Single changes to a minibinder against a periplasmic heavy metal sensor

The target was a periplasmic heavy metal sensor from Ignavibacteriota, possibly one domain of the full protein.

Target sequence: MKHLNLAVLFGLILIVSLNAQPRQRFAKFPPEKEMCRLMLNEEQQEKADQLRIEHQEKMLYLRNELSKADLEIEKLMLEENYSMTDLKKLMDGKREIRNKMEDERFNHWTAVYQLLDDDQKELWEKRFSFRKGGFGKGYGMGKHQHRMQCLN

Starting minibinder: SLLEEILRLGEQIKDPQNKRNFSIVFGFMYDDIVDNEGELSDEEIRETLEFAASLAEWTIANE

Co-folded model of the target and the binder:
Amino acid sequence: MKHLNLAVLFGLILIVSLNAQPRQRFAKFPPEKEMCRLMLNEEQQEKADQLRIEHQEKMLYLRNELSKADLEIEKLMLEENYSMTDLKKLMDGKREIRNKMEDERFNHWTAVYQLLDDDQKELWEKRFSFRKGGFGKGYGMGKHQHRMQCLN
Amino acid sequence: SLLEEILRLGEQIKDPQNKRNFSIVFGFMYDDIVDNEGELSDEEIRETLEFAASLAEWTIANE
Repeated sequence: MKHLNLAVLFGLILIVSLNAQPRQRFAKFPPEKEMCRLMLNEEQQEKADQLRIEHQEKMLYLRNELSKADLEIEKLMLEENYSMTDLKKLMDGKREIRNKMEDERFNHWTAVYQLLDDDQKELWEKRFSFRKGGFGKGYGMGKHQHRMQCLN
Repeated sequence: SLLEEILRLGEQIKDPQNKRNFSIVFGFMYDDIVDNEGELSDEEIRETLEFAASLAEWTIANE
């Protein structure tokens, strides 16, 4: 009866533990208090929706420009006698487009960050600042975690 | 795929405000992956998507 269920449970737990020293399905599941800080109020939700639409429009334009720049480089390199000066000029133009995309990513991240309250900002820095060479340095500075709970 | 699982979990959220919240936060994670295409490792992408799945499951459990 209950003893049979316990023996099966122990067997399954042991097998999973021995086989699952890689990540368990949610081994990085954050504490409940971190998840509740991702709950936005209605005003934050409305502002976030608008910011996302504006960001997606800007990035769509810039991705299209980047695709066109890549095509121009490909066309140039099909020429039998293409010049390195012309290739460098096209590569410089492509770099400028990527710089604008990086600026837009930073501006968007900053705009969303600024609509958050202080506890939410701390989590956002921790989870979304791990980009290399960008405006984040990775894992954030949450060395001193506050004990927080959702107080619905 | 993991992405398909996340979307399926998001559809299971019943409270409209909770579903909207998940869509916004997951949308942000997805945009971050797309905006940094070619700069993120497969592991970094998978970690972000696993976090999104965890958020969806947490949201369902706390409805």

All structures and binding effects described here are model predictions, not experimental findings.

Step 1 was I24F, in the binder's second helix, where Ile24 rested against the target's Gln45 and Asp49. The change was predicted to impair binding severely. The ring reached the target's Leu40, Ala48, Val112 and Trp124, and the binder shifted. Despite these hydrophobic partners, it was probably too bulky for the original fit.

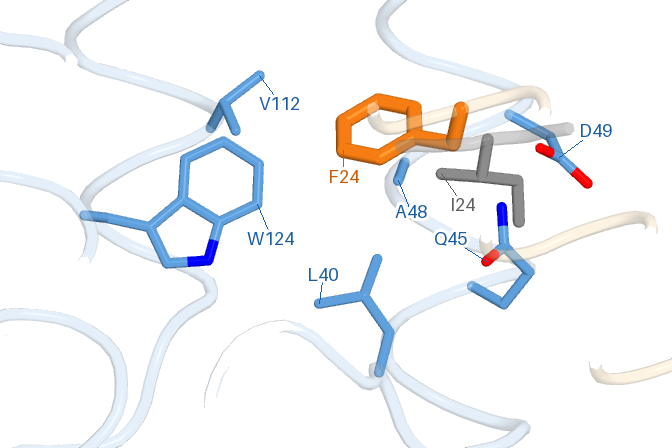
I24F near the target's Gln45, Asp49 and Trp124, with the old side chain gray, the new one orange and target residues blue. The close-ups each come from a single predicted structure, whose polar contacts are dashed; only those that persist from model to model count as bonds in the text.

In step 2, E57D shortened a third-helix glutamate that lay against the target's Phe26. Predicted binding was essentially unchanged. Asp57 formed a salt bridge with the target's Arg25 instead, apparently an even trade, and the starting design remained the running best.

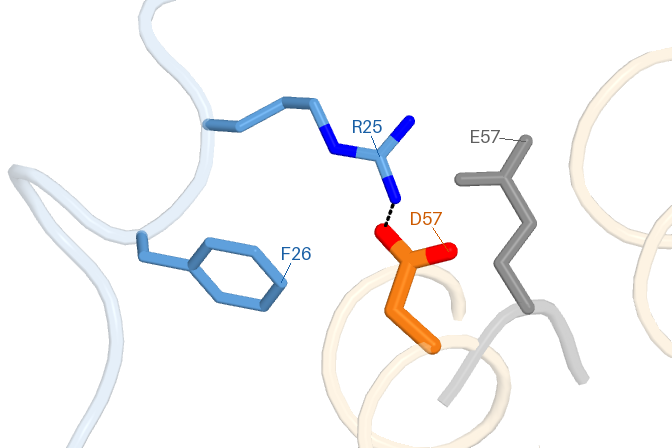
E57D with the target's Arg25 and Phe26.

Step 3, W58N, replaced the neighboring tryptophan, which covered the target's Glu32, Met35, Cys36 and Met39. This was computed to be unfavorable. Asn58 only grazed the target, and the binder moved. A small polar group likely could not replace a broad ring on this sulfur-rich surface.

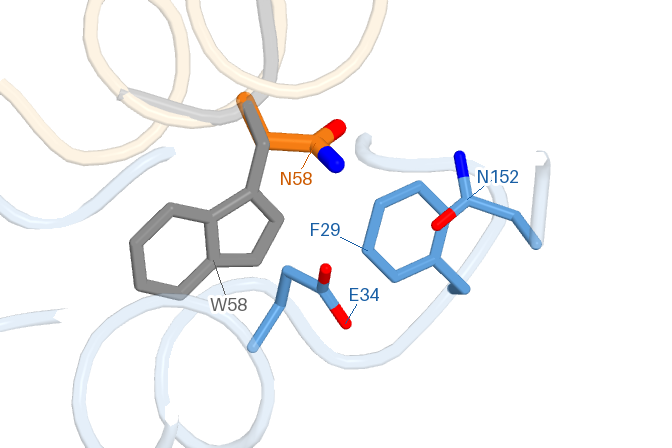
W58N with the target's Phe29, Glu34 and Asn152, the old binder overlaid on the new pose.

Step 4 introduced E39S in a binder loop, where Glu39 brushed the target's Arg105 and Lys132. The change was computed to be neutral and was not kept. Ser39 lay against Lys132, while a shift in pose cost the third helix contacts with the target's Phe26 and Phe29.

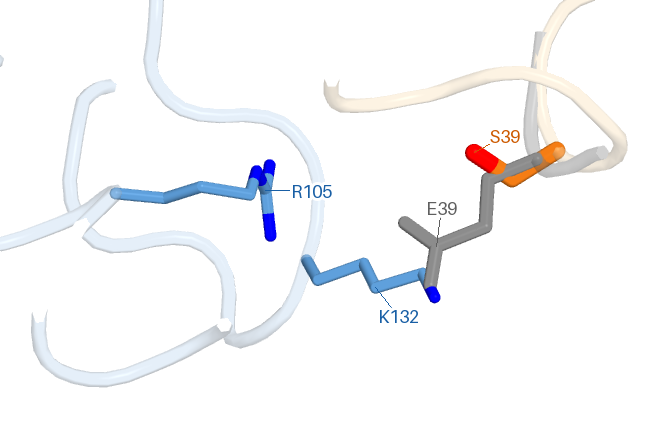
E39S with the target's Arg105 and Lys132.

Step 5, I24P, returned to the isoleucine beside the target's Gln45 and Asp49. Proline was predicted to diminish binding greatly, and no reliable placement of the binder emerged. Lacking a backbone amide hydrogen, it may have disrupted the helix.

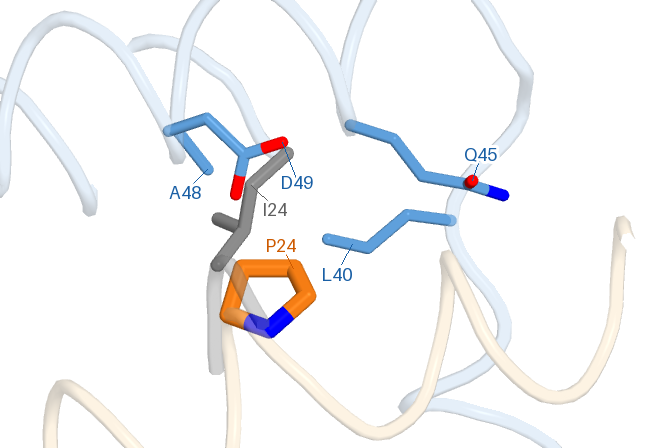
I24P with the target's Leu40, Gln45, Ala48 and Asp49.

In step 6, E39D shortened the loop glutamate at the fringe of the target's Arg105 and Lys132. No real effect on binding was predicted, and the change was dropped. Asp39 made only glancing contact with Lys132, suggesting a peripheral position.

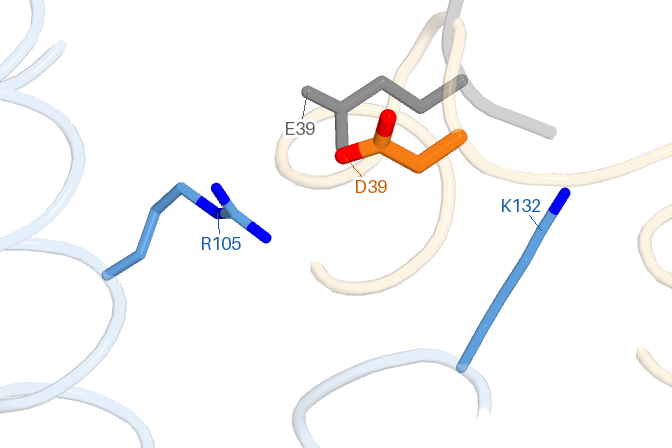
E39D with the target's Arg105 and Lys132.

Step 7 was R20K. The binder's Arg20, in the second helix, touched the target's Gln45 and formed a salt bridge with Asp49. Computed binding stayed level, as did the running best. Lysine preserved both interactions, so either long, positive side chain seemed to serve.

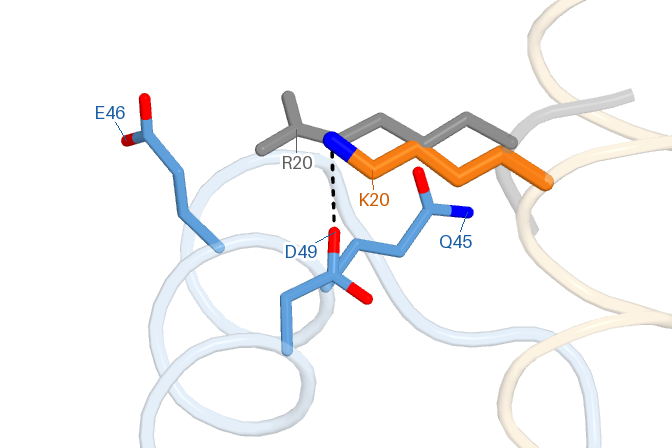
R20K with the target's Gln45, Glu46 and Asp49.

Step 8, F51Y, added a hydroxyl to a third-helix ring nestled among the target's Pro30, Met35, Leu38 and Arg127. It was predicted to improve binding, and this design became the running best. Tyr51 kept Met35 and Leu38 as partners and hydrogen-bonded to the target's Glu34. Adding a polar bond while retaining hydrophobic contact plausibly explained the gain, although the pose also shifted.

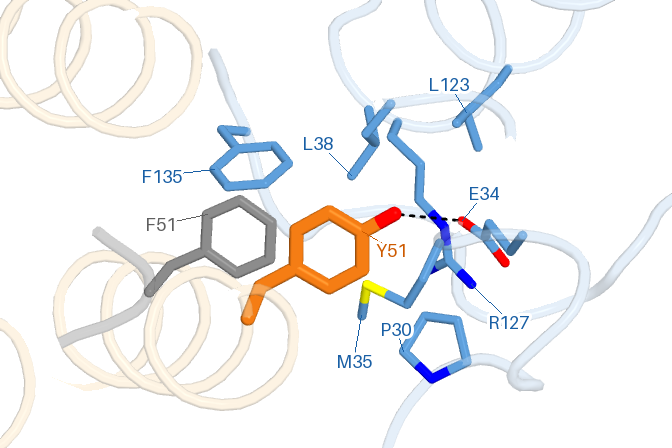
F51Y with the target's Pro30, Glu34, Met35, Leu38 and Arg127.

Step 9 applied F28L to the new running best, whose second-helix Phe28 sat among the target's Ala48, His108, Val112 and Trp124. The computed effect was unfavorable. Leu28 retained Val112 and Trp124 and met the target's Arg52, but lost Ala48 and His108. It probably filled the pocket less well than the ring.

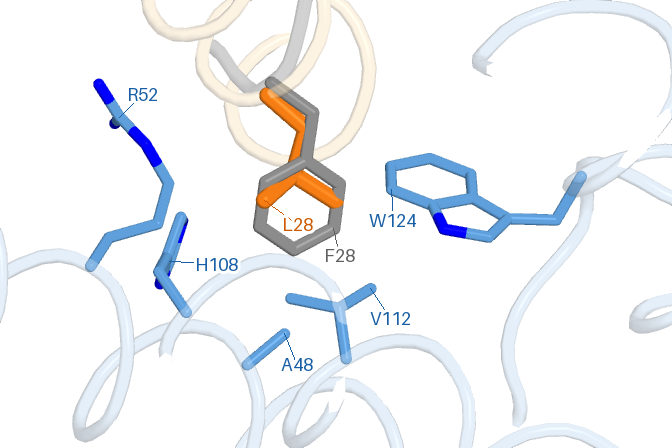
F28L with the target's Ala48, Arg52, His108, Val112 and Trp124.

In step 10, V34R replaced a second-helix valine that touched the target's Ile13. The change was predicted to boost binding and joined F51Y in the running best. Arg34 lay against the target's Arg63, a pairing of like charges that did not readily explain the result. The benefit may have come from the adjusted pose, in which the binder's Gly27 backbone and Phe28 both engaged the target's Arg52.

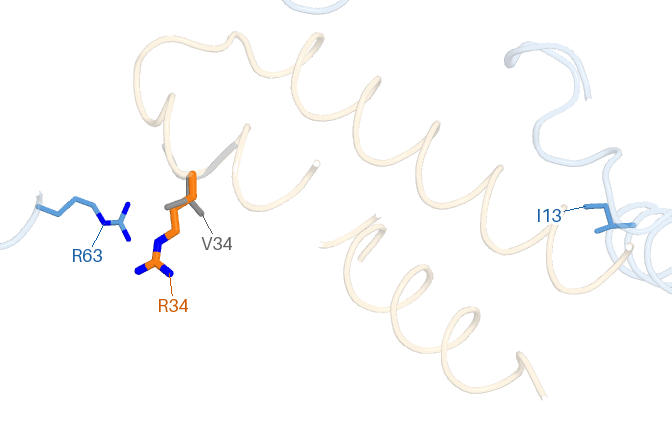
V34R with the target's Ile13 and Arg63.

Step 11 was D35E, also in the second helix. The binder's Asp35 hydrogen-bonded to the target's His55, formed a salt bridge with Arg63 and made a backbone hydrogen bond to Arg105. The longer acid was computed to be neutral and was not adopted. Glu35 kept the His55 bond and lay along the target's Met59 and Arg105, perhaps offsetting the lost salt bridge.

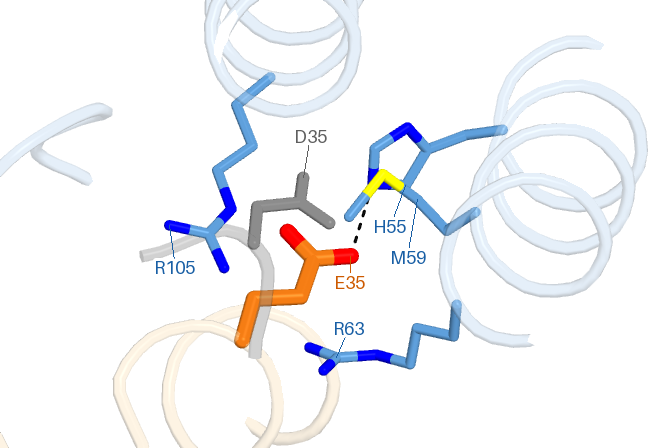
D35E with the target's His55, Met59, Arg63 and Arg105.

Step 12, G27A, added a methyl group where the binder's second-helix backbone hydrogen-bonded to the target's Arg52. A large loss of binding was predicted. The binder took up a different pose, with Ala27 against the target's Met91. The original close approach likely left no room for a side chain.

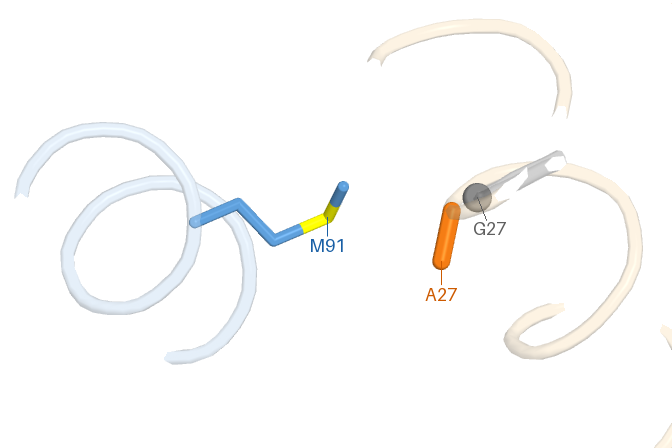
G27A with the target's Met91, the old binder overlaid on the new pose.

Step 13 introduced F28Y at the ring now surrounded by the target's Ala48, Arg52, Val112, Trp124 and Phe128. This was computed to be strongly unfavorable. Tyr28 kept all those neighbors and hydrogen-bonded to the Ala48 backbone, so the contacts did not account for the loss. Burying a hydroxyl in a snug, largely nonpolar pocket may have cost more than the bond repaid.

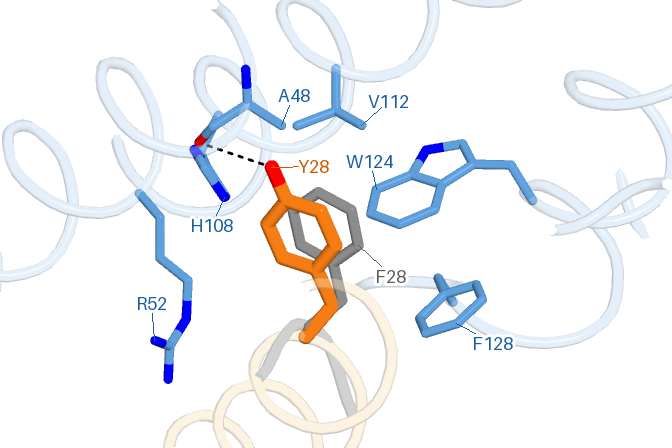
F28Y with the target's Ala48, Arg52, Val112, Trp124 and Phe128.

In step 14, E39R reversed the charge of the loop glutamate, which by then rested on the target's Lys132. Predicted binding hardly moved, and the running best stood. Arg39 formed a salt bridge with the target's Glu102 but came near its positive Arg105, effects that may have canceled.

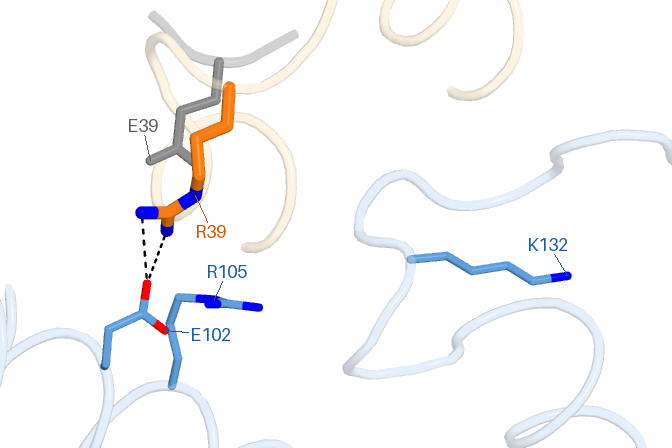
E39R with the target's Glu102, Arg105 and Lys132.

Step 15, D35R, reversed the charge of the aspartate held by the target's His55, Arg63 and Arg105. It was predicted to impair binding sharply. The binder adopted another pose, with Arg35 against the target's Arg95. The original site, which accepted either acid, probably repelled a positive side chain.

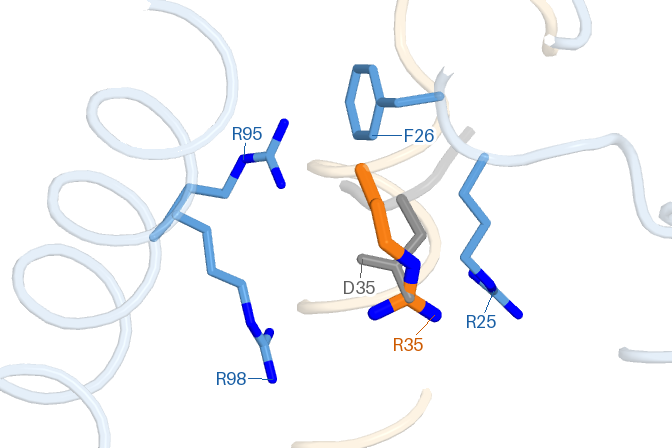
D35R with the target's Arg25, Phe26, Arg95 and Arg98, the old binder overlaid on the new pose.

Step 16 was S23E, at a second-helix serine in faint contact with the target's Arg52. The change was computed to make little difference and was left out. Glu23 only skimmed the target's Lys2 and Arg52, seemingly too loosely for its charge to help.

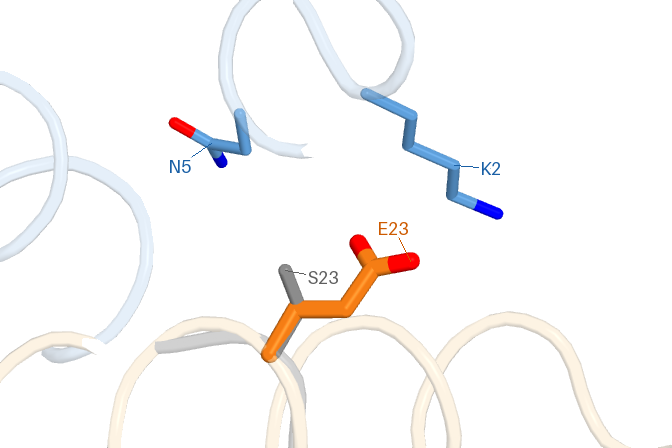
S23E with the target's Lys2 and Asn5, the old binder overlaid on the new pose.

The best design overall was F51Y/V34R. It was predicted to bind far better than the starting design, and its interface was modelled with confidence.

Final minibinder: SLLEEILRLGEQIKDPQNKRNFSIVFGFMYDDIRDNEGELSDEEIRETLEYAASLAEWTIANE

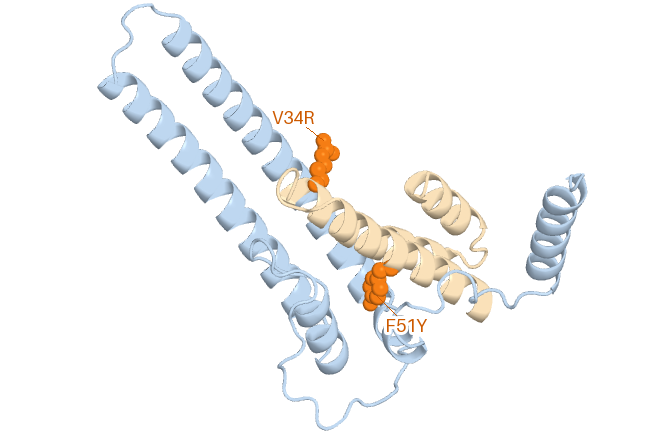
The final complex, with the target pale blue, the binder pale orange and the changed side chains as orange spheres.

Against this target, the predictions favored a binder with close-fitting side chains on its second and third helices. In the second, they favored isoleucine at 24, glycine at 27 beside the target's Arg52, and phenylalanine at 28 in the pocket lined by the target's Val112 and Trp124. In the third, they favored tyrosine at 51, reaching the target's Glu34, and tryptophan at 58 over the target's Met35 and Met39.

The favored charges were positive at binder position 20, facing the target's Asp49, and negative at 35, near the target's His55, Arg63 and Arg105. Arginine was preferred to valine at 34, for uncertain reasons, while positions 23, 39 and 57 tolerated the substitutions tried. The predictions argued against a ring or proline at 24, even a methyl group at 27, a smaller or hydroxyl-bearing side chain at 28, a positive charge at 35 and a small polar residue at 58.